Swaps in a minibinder against a Streptomyces carrier domain-containing protein

The target was a carrier domain-containing protein from Streptomyces, and the sequence used may represent just one domain of it.

Target sequence: MVREWDEHFDGLMRQVLKGLPAGAEIVPDLDLAAQGVDSMAIVELIVQVEETYGIVFPDEAIHPETFATPSALWKAISGQISPERSGEGL

Starting design, a 93-residue minibinder: SNFSYSEEERERRERKFERVVERMKQVLDMKAELYKRRPGSKLSPEEIEEIVEEYREKATDIFRKIMRNEEIDEEELDEAIDELMEDFREALR

Predicted starting complex, target first:
């Protein structure tokens, strides 16, 4: 399995991707807008991510490319999580 | 067992609503930046900024109305957000 994110993020993605077949693998480059993730879903996703990971997105992280794909969102999340500099291997 | 956890739970929901409204404003700003850069936009950047400011204030009004009600209704919040985001999308068309 070559998944770049943890199971918590995978679960959040499955919650917002309502048309995703059960058991389907979430492709890192999946176009979230094409899957029906609209502005309201983005607001909910931001809040859920912040609660799940105990982080607060800075203003510059909240921009269109951050929410274009699961990979882009995960990179923004992982940049905010680690007190040990999560970006060292990313 | 009749004892309510309503005050602590209400405060927790209050903080969540504040964060939802704040994030909604940030999403409005994000969408505005997309529209300013779209080729063939019918709105000038100045017009887009005016619309964004109007809708940022409307987002604040949603929060104020919920806080005054004291009963925090998640369905009512969801409907208000959906309506605001739909109106915003129409204003930017």
């Amino acid at each position: 399995m070559v998944r770049e994110w943890d199971e918590h993020f995978d679960g959040l993605m499955r919650q917002v991707l309502k048309g995703l077949p059960a058991g389907a693998e979430i492709v890192p480059d999946l176009d979230l807008a094409a899957q029906g993730v609209d502005s309201m879903a983005i607001v909910e996703l931001i809040v859920q991510v912040e609660e799940t990971y105990g982080i607060v997105f800075p203003d510059e992280a909240i921009h269109p490319e951050t929410f274009a794909t699961p990979s882009a969102l995960w990179k923004a999340i992982s940049g905010q999580i680690s007190p040990e500099r999560s970006g060292e291997g990313l | 067992s009749n004892f309510s956890y309503s005050e602590e739970e209400r405060e927790r929901r209050e903080r969540k609503f504040e964060r939802v409204v704040e994030r909604m404003k940030q999403v409005l700003d994000m969408k505005a930046e997309l529209y300013k850069r779209r080729p063939g936009s019918k709105l000038s950047p100045e017009e887009i900024e005016e619309i964004v400011e109007e809708y940022r204030e409307k987002a604040t009004d949603i929060f104020r109305k919920i806080m005054r009600n004291e009963e925090i209704d998640e369905e009512e919040l969801d409907e208000a957000i959906d309506e605001l985001m739909e109106d915003f999308r129409e204003a930017l068309r």

The site took in a target helix running from Ser39 to Glu51, Asp38 just before it, and the following loops and short helical stretches as far as Phe67. All structures and binding changes here came from a computational model assessing predicted interfaces, and none was measured. Each step was made on the running best and compared with it, beginning with the starting design, which could not be placed reliably on the target.

Step 1 made Leu34Glu in the binder's first helix and Ile81Leu in its third. The pair was predicted to be beneficial and gave the new running best. The binder now had a defined position, with Glu34 against target Pro64 and Leu81 against target Met40. Leucine branches farther from the backbone than isoleucine and may have fitted the methionine better, while glutamate can rest its carbons on a proline ring and leave its charge in water. Neither swap could be credited separately.

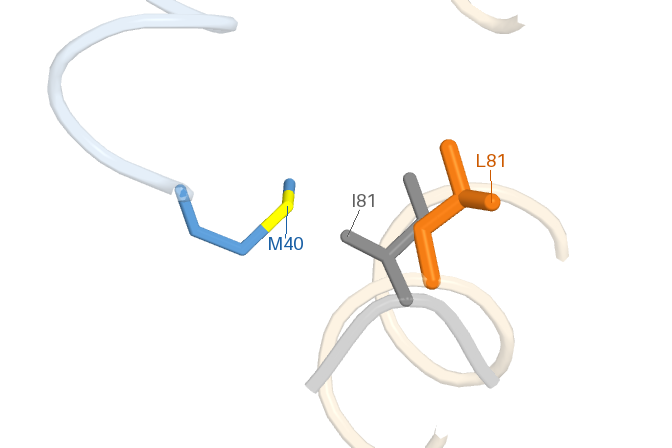
Binder swap Ile81Leu is shown beside target Met40, with the old side chain gray, the new one orange and the target residue blue. These views use one predicted model apiece and draw its polar contacts as dashes; the text goes by what most predictions agree on, which may be fewer bonds.

Step 2 combined Lys65Arg in the second helix with Met85Phe in the third. This design was predicted to bind more tightly, and both swaps were carried forward. Binder position 65 made no lasting contact with either side chain, whereas Phe85 lay against target Ser39, as the methionine had. A broad, rigid ring may have covered that spot better than a flexible chain, although an indirect contribution from Arg65 remained possible.

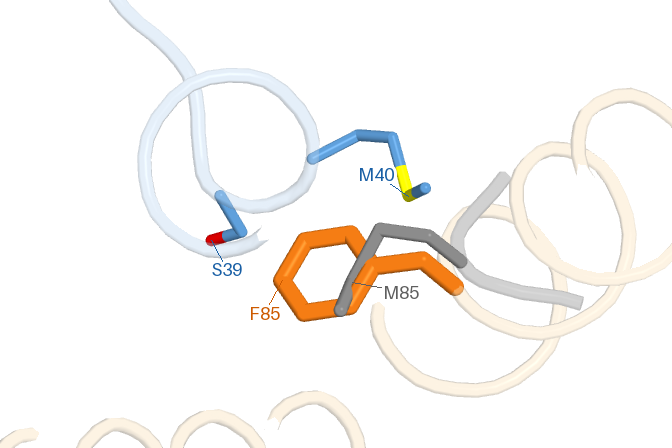
Binder swap Met85Phe is shown with target Ser39 and Met40.

In step 3, Arg23Met in the first helix and Asp78Glu in the third were together predicted to be deleterious, and the running best stood. Binder Arg23 had lain across target Ile46 and Val47, formed a salt bridge with Glu50 and hydrogen-bonded to the backbone of Phe57. Methionine, which lacks the charged, hydrogen-donating tip, kept only the Ile46 contact. Binder position 78 stayed acidic and close to target Glu44, so the loss of the arginine seemed the likelier cause.

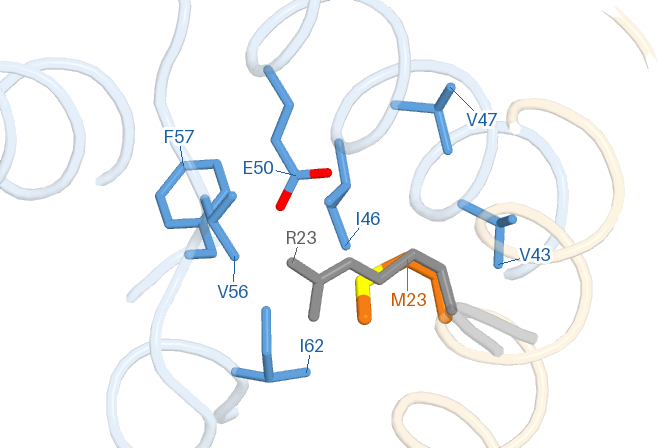
Binder swap Arg23Met appears among target Val43, Ile46, Val47, Glu50, Val56, Phe57 and Ile62.

Step 4 paired Arg23Met with Val27Thr, one turn along the first helix. The result was predicted to bind far more weakly and was dropped. Binder Val27 had sat on target Ser39 and Val43, but the altered binder had no dependable placement from which to read new contacts. Threonine resembles valine with a hydroxyl in place of a methyl, and that polarity beside target Val43 may have compounded the loss of the arginine's interactions.

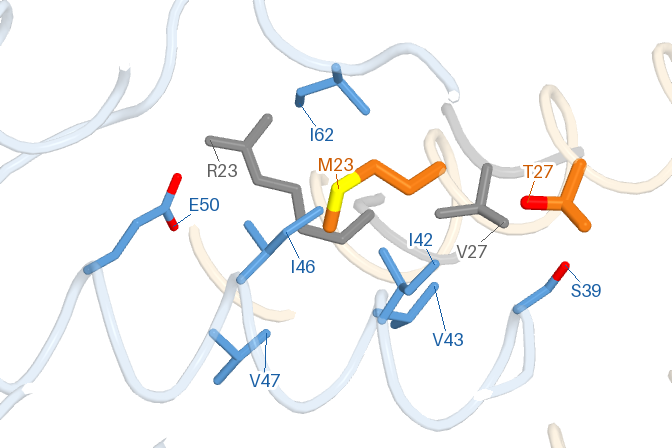
Binder swaps Arg23Met and Val27Thr are drawn with target Ser39, Ile42, Val43, Ile46, Val47, Glu50 and Ile62.

Lys31Arg in the first helix and Asp78Lys in the third made up step 5, which was predicted to be helpful and became the running best. Binder Lys31 had only grazed target Ser39, and the longer arginine hydrogen-bonded to it. Binder Asp78 had held a negative charge near target Glu44, while the lysine rested against both Met40 and Glu44. The new hydrogen bond, the added packing or relief of repulsion could each have contributed.

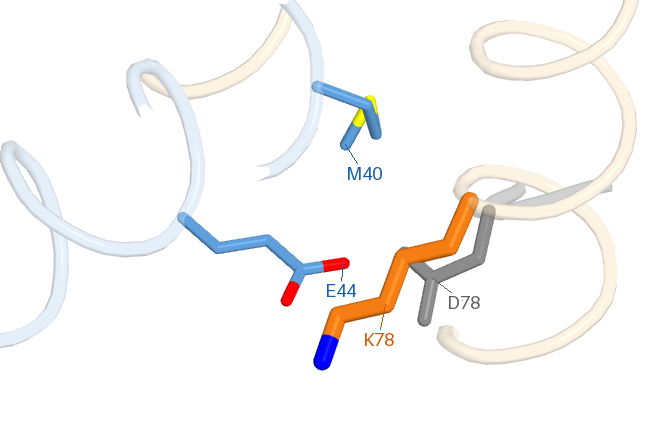
Binder swap Asp78Lys is shown with target Met40 and Glu44.

Step 6 reversed two charges with Glu34Arg and Lys78Glu. It was predicted to be strongly harmful, and neither swap was kept. Binder Arg34 did not hold the glutamate's contact with target Pro64. Binder Glu78 gave up the lysine's packing on target Met40 and Glu44 and put an acid beside Glu44 again. With contacts lost from two binder helices at once, the cost could not be divided between them.

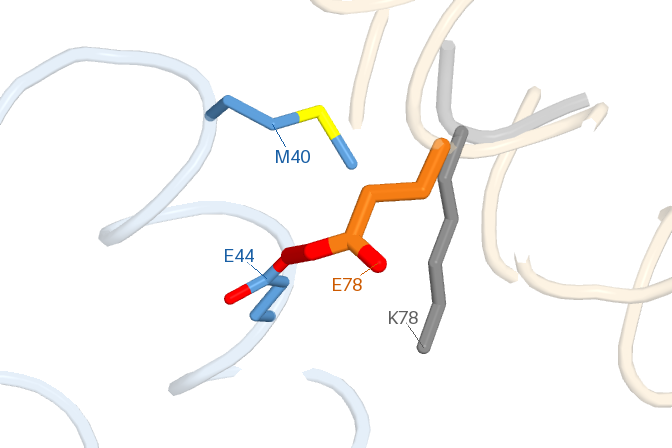
Target Met40 and Glu44 are drawn beside binder swap Lys78Glu.

For step 7, Glu34Arg was joined by Asp82Asn in the third helix. The design was predicted to bind more weakly and was set aside. Binder Asp82 had leaned on target Met40 while sitting near the like charge of Asp38. Asparagine removed that charge but only brushed those residues. Binder Arg34 again left target Pro64, and binder Met30 lost touch with target Phe67. Any electrostatic relief was apparently outweighed by the lost packing.

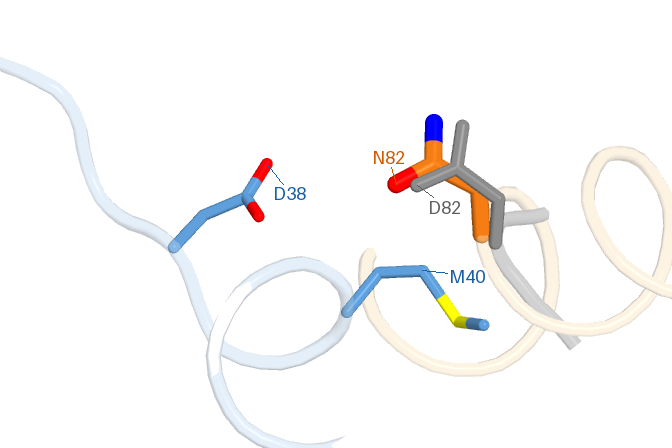
Binder swap Asp82Asn is shown with target Asp38 and Met40.

Step 8 changed neighbouring turns of the first helix with Met30Leu and Glu34Met. These were predicted to be strongly deleterious and were discarded. Binder Met30 had stretched over target His63, Pro64 and Phe67, whereas the shorter, branched leucine met Ile62, His63 and Pro64. Binder Met34 found no stable partner in place of the glutamate's contact with Pro64. Hydrophobic character alone seemed insufficient on this patch, where reach and shape may also have mattered.

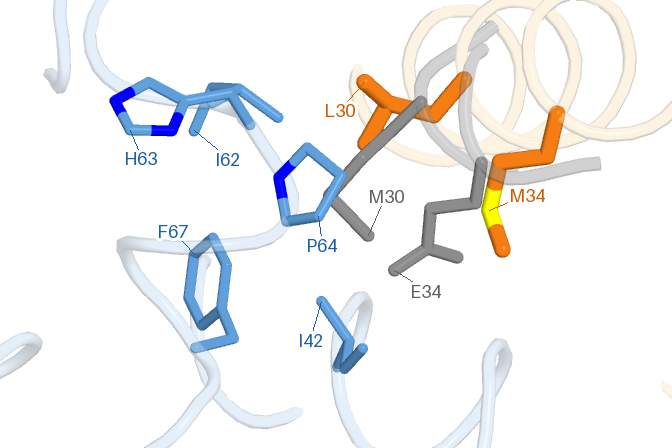
Binder swaps Met30Leu and Glu34Met appear with target Ile42, Ile62, His63, Pro64 and Phe67.

In step 9, a design carrying Glu34Arg and Lys78Gly was predicted to bind much more weakly, leaving the running best unchanged. Binder Arg34 only skimmed target Pro64, and glycine had no side chain to replace the lysine on target Met40 and Glu44. Glycine also tends to destabilize helices, which may have added to the cost.

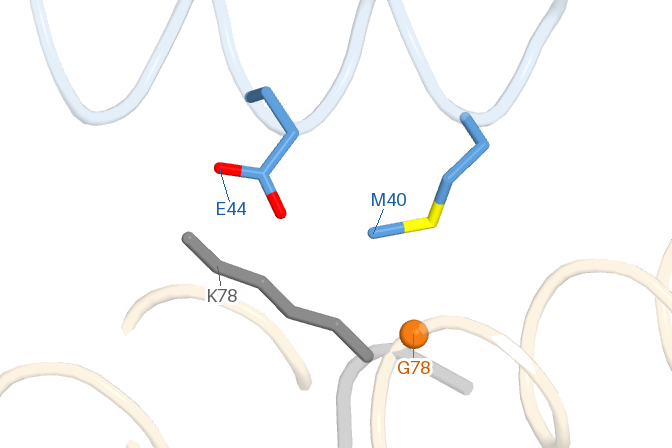
Binder swap Lys78Gly is shown with target Met40 and Glu44.

Step 10 introduced Met30Ser and Phe85Tyr, a combination that was predicted to be very harmful and went no further. The small serine made only faint contact with target Ile62, His63 and Pro64, where methionine had covered the patch out to Phe67. In the running best, binder Phe85 lay on target Ser39, Met40 and Val43. Tyrosine stayed on Ser39 and hydrogen-bonded to it but lost Met40 and Val43. The new bond apparently did not repay the nonpolar contact surrendered at both positions.

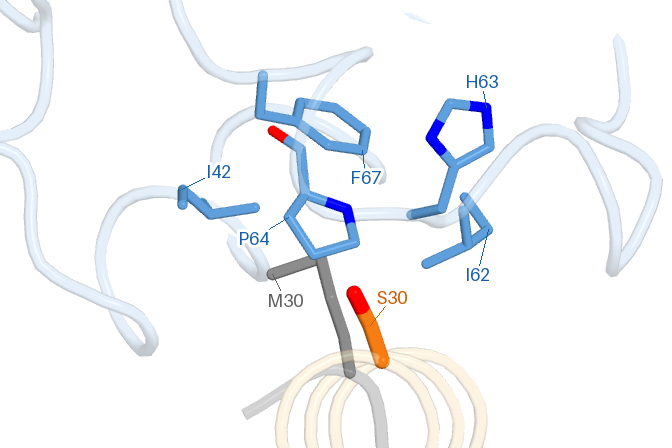
Binder swap Met30Ser is drawn with target Ile42, Ile62, His63, Pro64 and Phe67.

Gln26Phe in the first helix and Lys78Val in the third formed step 11. They were predicted to be roughly neutral and were not adopted. Binder Gln26 had hydrogen-bonded to target Asp59 and touched Ile62, and phenylalanine lay against both without the bond. Valine kept the lysine's contacts with target Met40 and Glu44, suggesting that a positive charge was not essential there. Binder Met30 lost target Phe67, this time with no evident net cost.

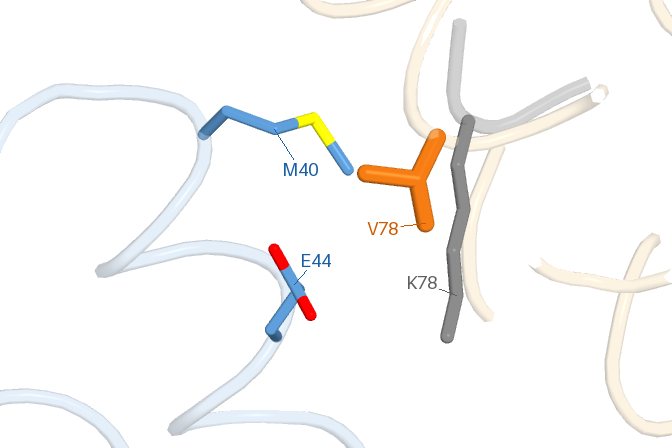
Binder swap Lys78Val is shown with target Met40 and Glu44.

Step 12 put Lys78Gln together with Phe85Tyr. The pair was predicted to be deleterious, so the running best remained. Binder Gln78 left target Met40 and scarcely reached Glu44, and Tyr85 again exchanged packing on target Met40 and Val43 for a hydrogen bond to Ser39. Elsewhere, binder Met30 lost target Phe67, and binder Asp82 was no longer close to target Asp38. The repeated pattern suggested that tyrosine's hydroxyl drew the ring off its nonpolar partners, though that swap was not tested alone.

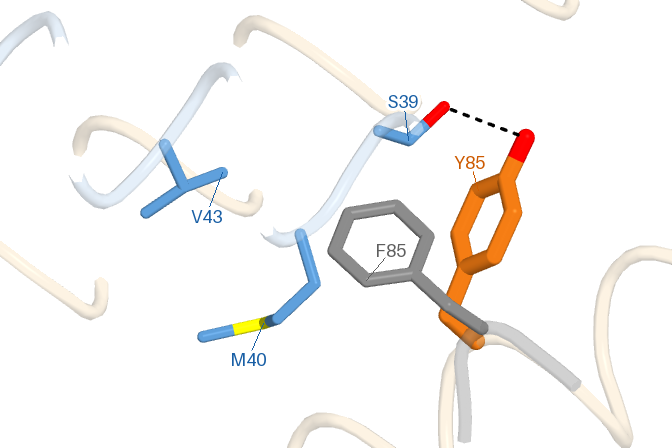
Binder swap Phe85Tyr appears with target Ser39, Met40 and Val43.

With Glu34Ile and Phe85Leu, the design of step 13 was predicted to bind more weakly and was not kept. Binder Ile34 preserved the contact with target Pro64. Binder Leu85 still met target Ser39 and Met40 but no longer reached Val43, and binder Met30 again lost target Phe67. Leucine may have been too small to replace the ring, although isoleucine could also have been a poorer fit than glutamate.

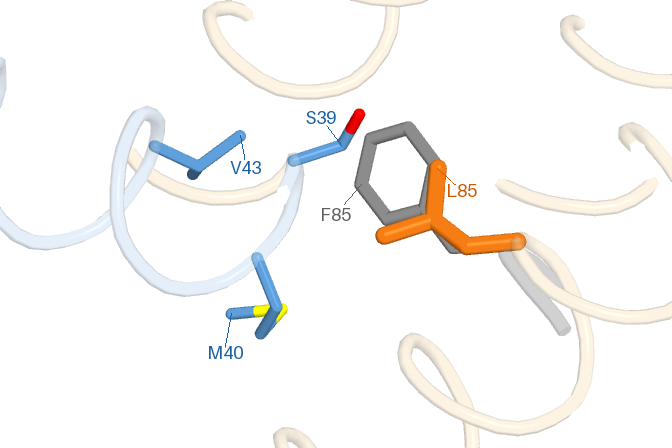
Binder swap Phe85Leu is shown with target Ser39, Met40 and Val43.

Step 14 made Arg38Ala, in the loop after the binder's first helix, and Asp82Ser. It was predicted to be beneficial, and both swaps entered the running best. Binder position 38 had no persistent target contact before or after. Binder Ser82 touched target Met40 more lightly than the aspartate had, but it placed no negative charge near target Asp38. Reduced repulsion was a plausible reason for the gain, with an indirect effect of the loop swap not excluded.

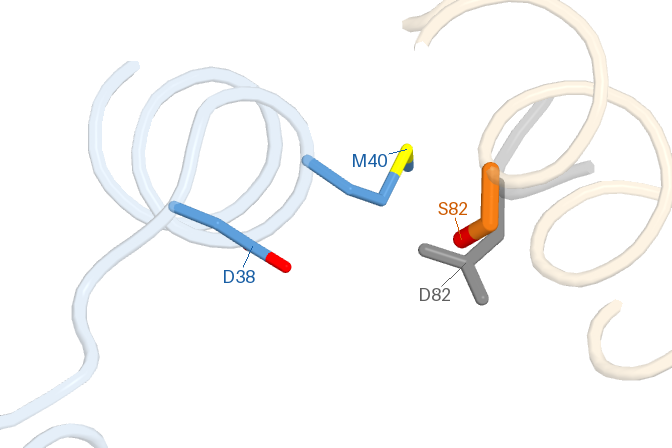
Target Asp38 and Met40 are drawn beside binder swap Asp82Ser.

In step 15, Arg31Lys and Ser82Leu were predicted to be strongly harmful and were dropped. Binder Lys31 lost the hydrogen bond to target Ser39, leaving a glancing contact. Binder Leu82 settled on target Met40 and binder Met24 on target Val43, but binder Phe85 lost both of those partners. The bulkier leucine may have crowded the ring one turn away, so that the new contacts came at the expense of better ones.

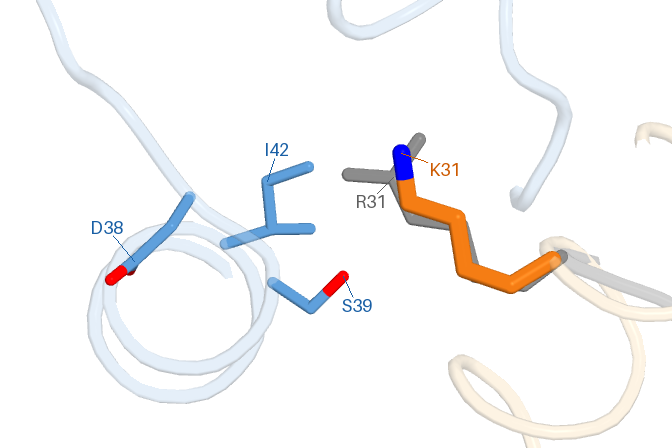
Binder swap Arg31Lys is shown with target Asp38, Ser39 and Ile42.

Step 16 shortened two side chains of the first helix with Met24Ala and Tyr35Ala. The design was predicted to bind more tightly and became the running best. Binder position 24 only brushed target Val43 in either form, and position 35 stayed without a lasting contact. A salt bridge from binder Lys78 to target Glu44 was even lost. The contacts did not explain this gain.

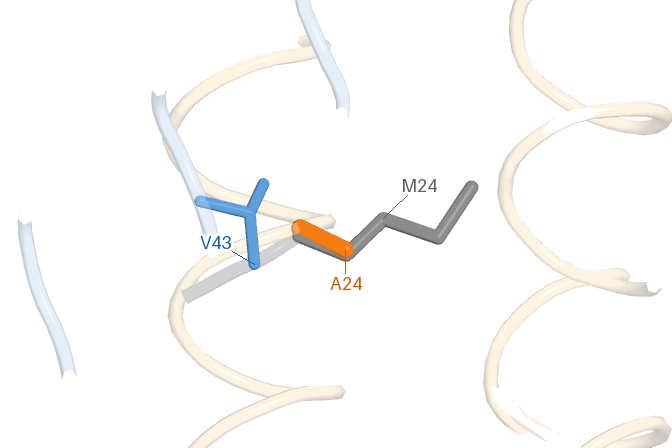
Binder swap Met24Ala is drawn beside target Val43.

Step 17 combined Glu22Ser in the first helix with Lys78Asp in the third. The pair was predicted to be about neutral, and the running best was retained. Neither residue at binder position 22 engaged the target consistently. Binder Asp78 lost the packing on target Met40 and Glu44 and brought a like charge near Glu44. Unless the serine offset a penalty, charge at position 78 mattered little, which pointed toward Lys31Arg in step 5 and Glu34Arg in step 6 as the weightier swaps.

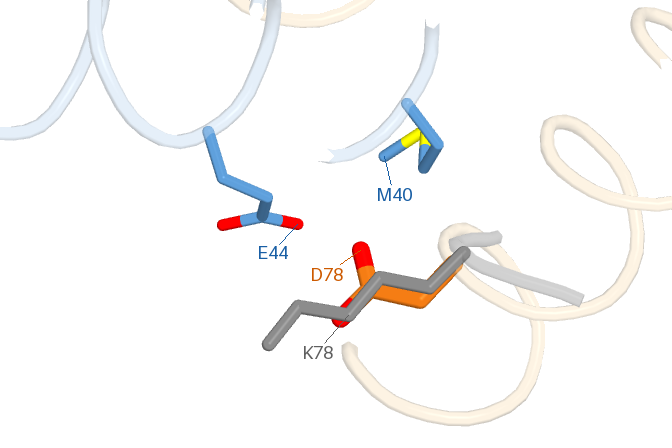
Binder swap Lys78Asp is shown with target Met40 and Glu44.

The best design overall came from step 16. It carried Met24Ala, Lys31Arg, Leu34Glu, Tyr35Ala, Arg38Ala, Lys65Arg, Asp78Lys, Ile81Leu, Asp82Ser and Met85Phe. Its interface was modelled with confidence, and it was predicted to bind far more tightly than the start.

Final sequence: SNFSYSEEERERRERKFERVVERAKQVLDMRAEEAKRAPGSKLSPEEIEEIVEEYREKATDIFRRIMRNEEIDEEELKEALSELFEDFREALR

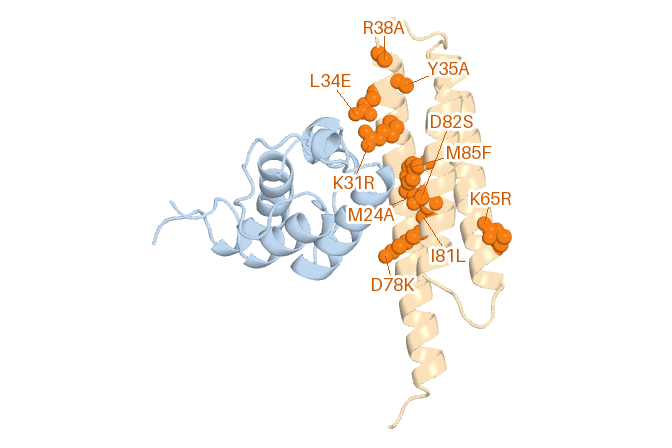
The whole final complex is shown with the target pale blue, the binder pale orange and the side chains that differ from the start as orange spheres.

The predictions favored a binder that met this target with its first and third helices, although the pairing of swaps left each single-position preference an inference. On the first helix they favored arginine at 23, lying across target Ile46, Val47 and Ile62 while bonding to Glu50 and the Phe57 backbone. They also favored valine at 27 against target Ser39 and Val43, a long, flexible methionine at 30 over Ile62, His63 and Pro64, arginine at 31 to reach Ser39, and glutamate at 34 against Pro64. Binder Arg19 formed a salt bridge with target Glu50 and binder Val20 touched target Val47, but neither was varied. On the third helix, the preference was for leucine at 81 on target Met40, a small uncharged residue at 82, and phenylalanine at 85 spanning target Ser39, Met40 and Val43.

Binder positions 26 and 78 touched the target but appeared more tolerant. The predictions argued against removing either arginine at 23 or 31, making 27 polar, shortening 30, and replacing Glu34 with a basic or hydrophobic residue. They likewise disfavored the designs with glycine at 78, leucine at 82, or a smaller or hydroxyl-bearing side chain at 85.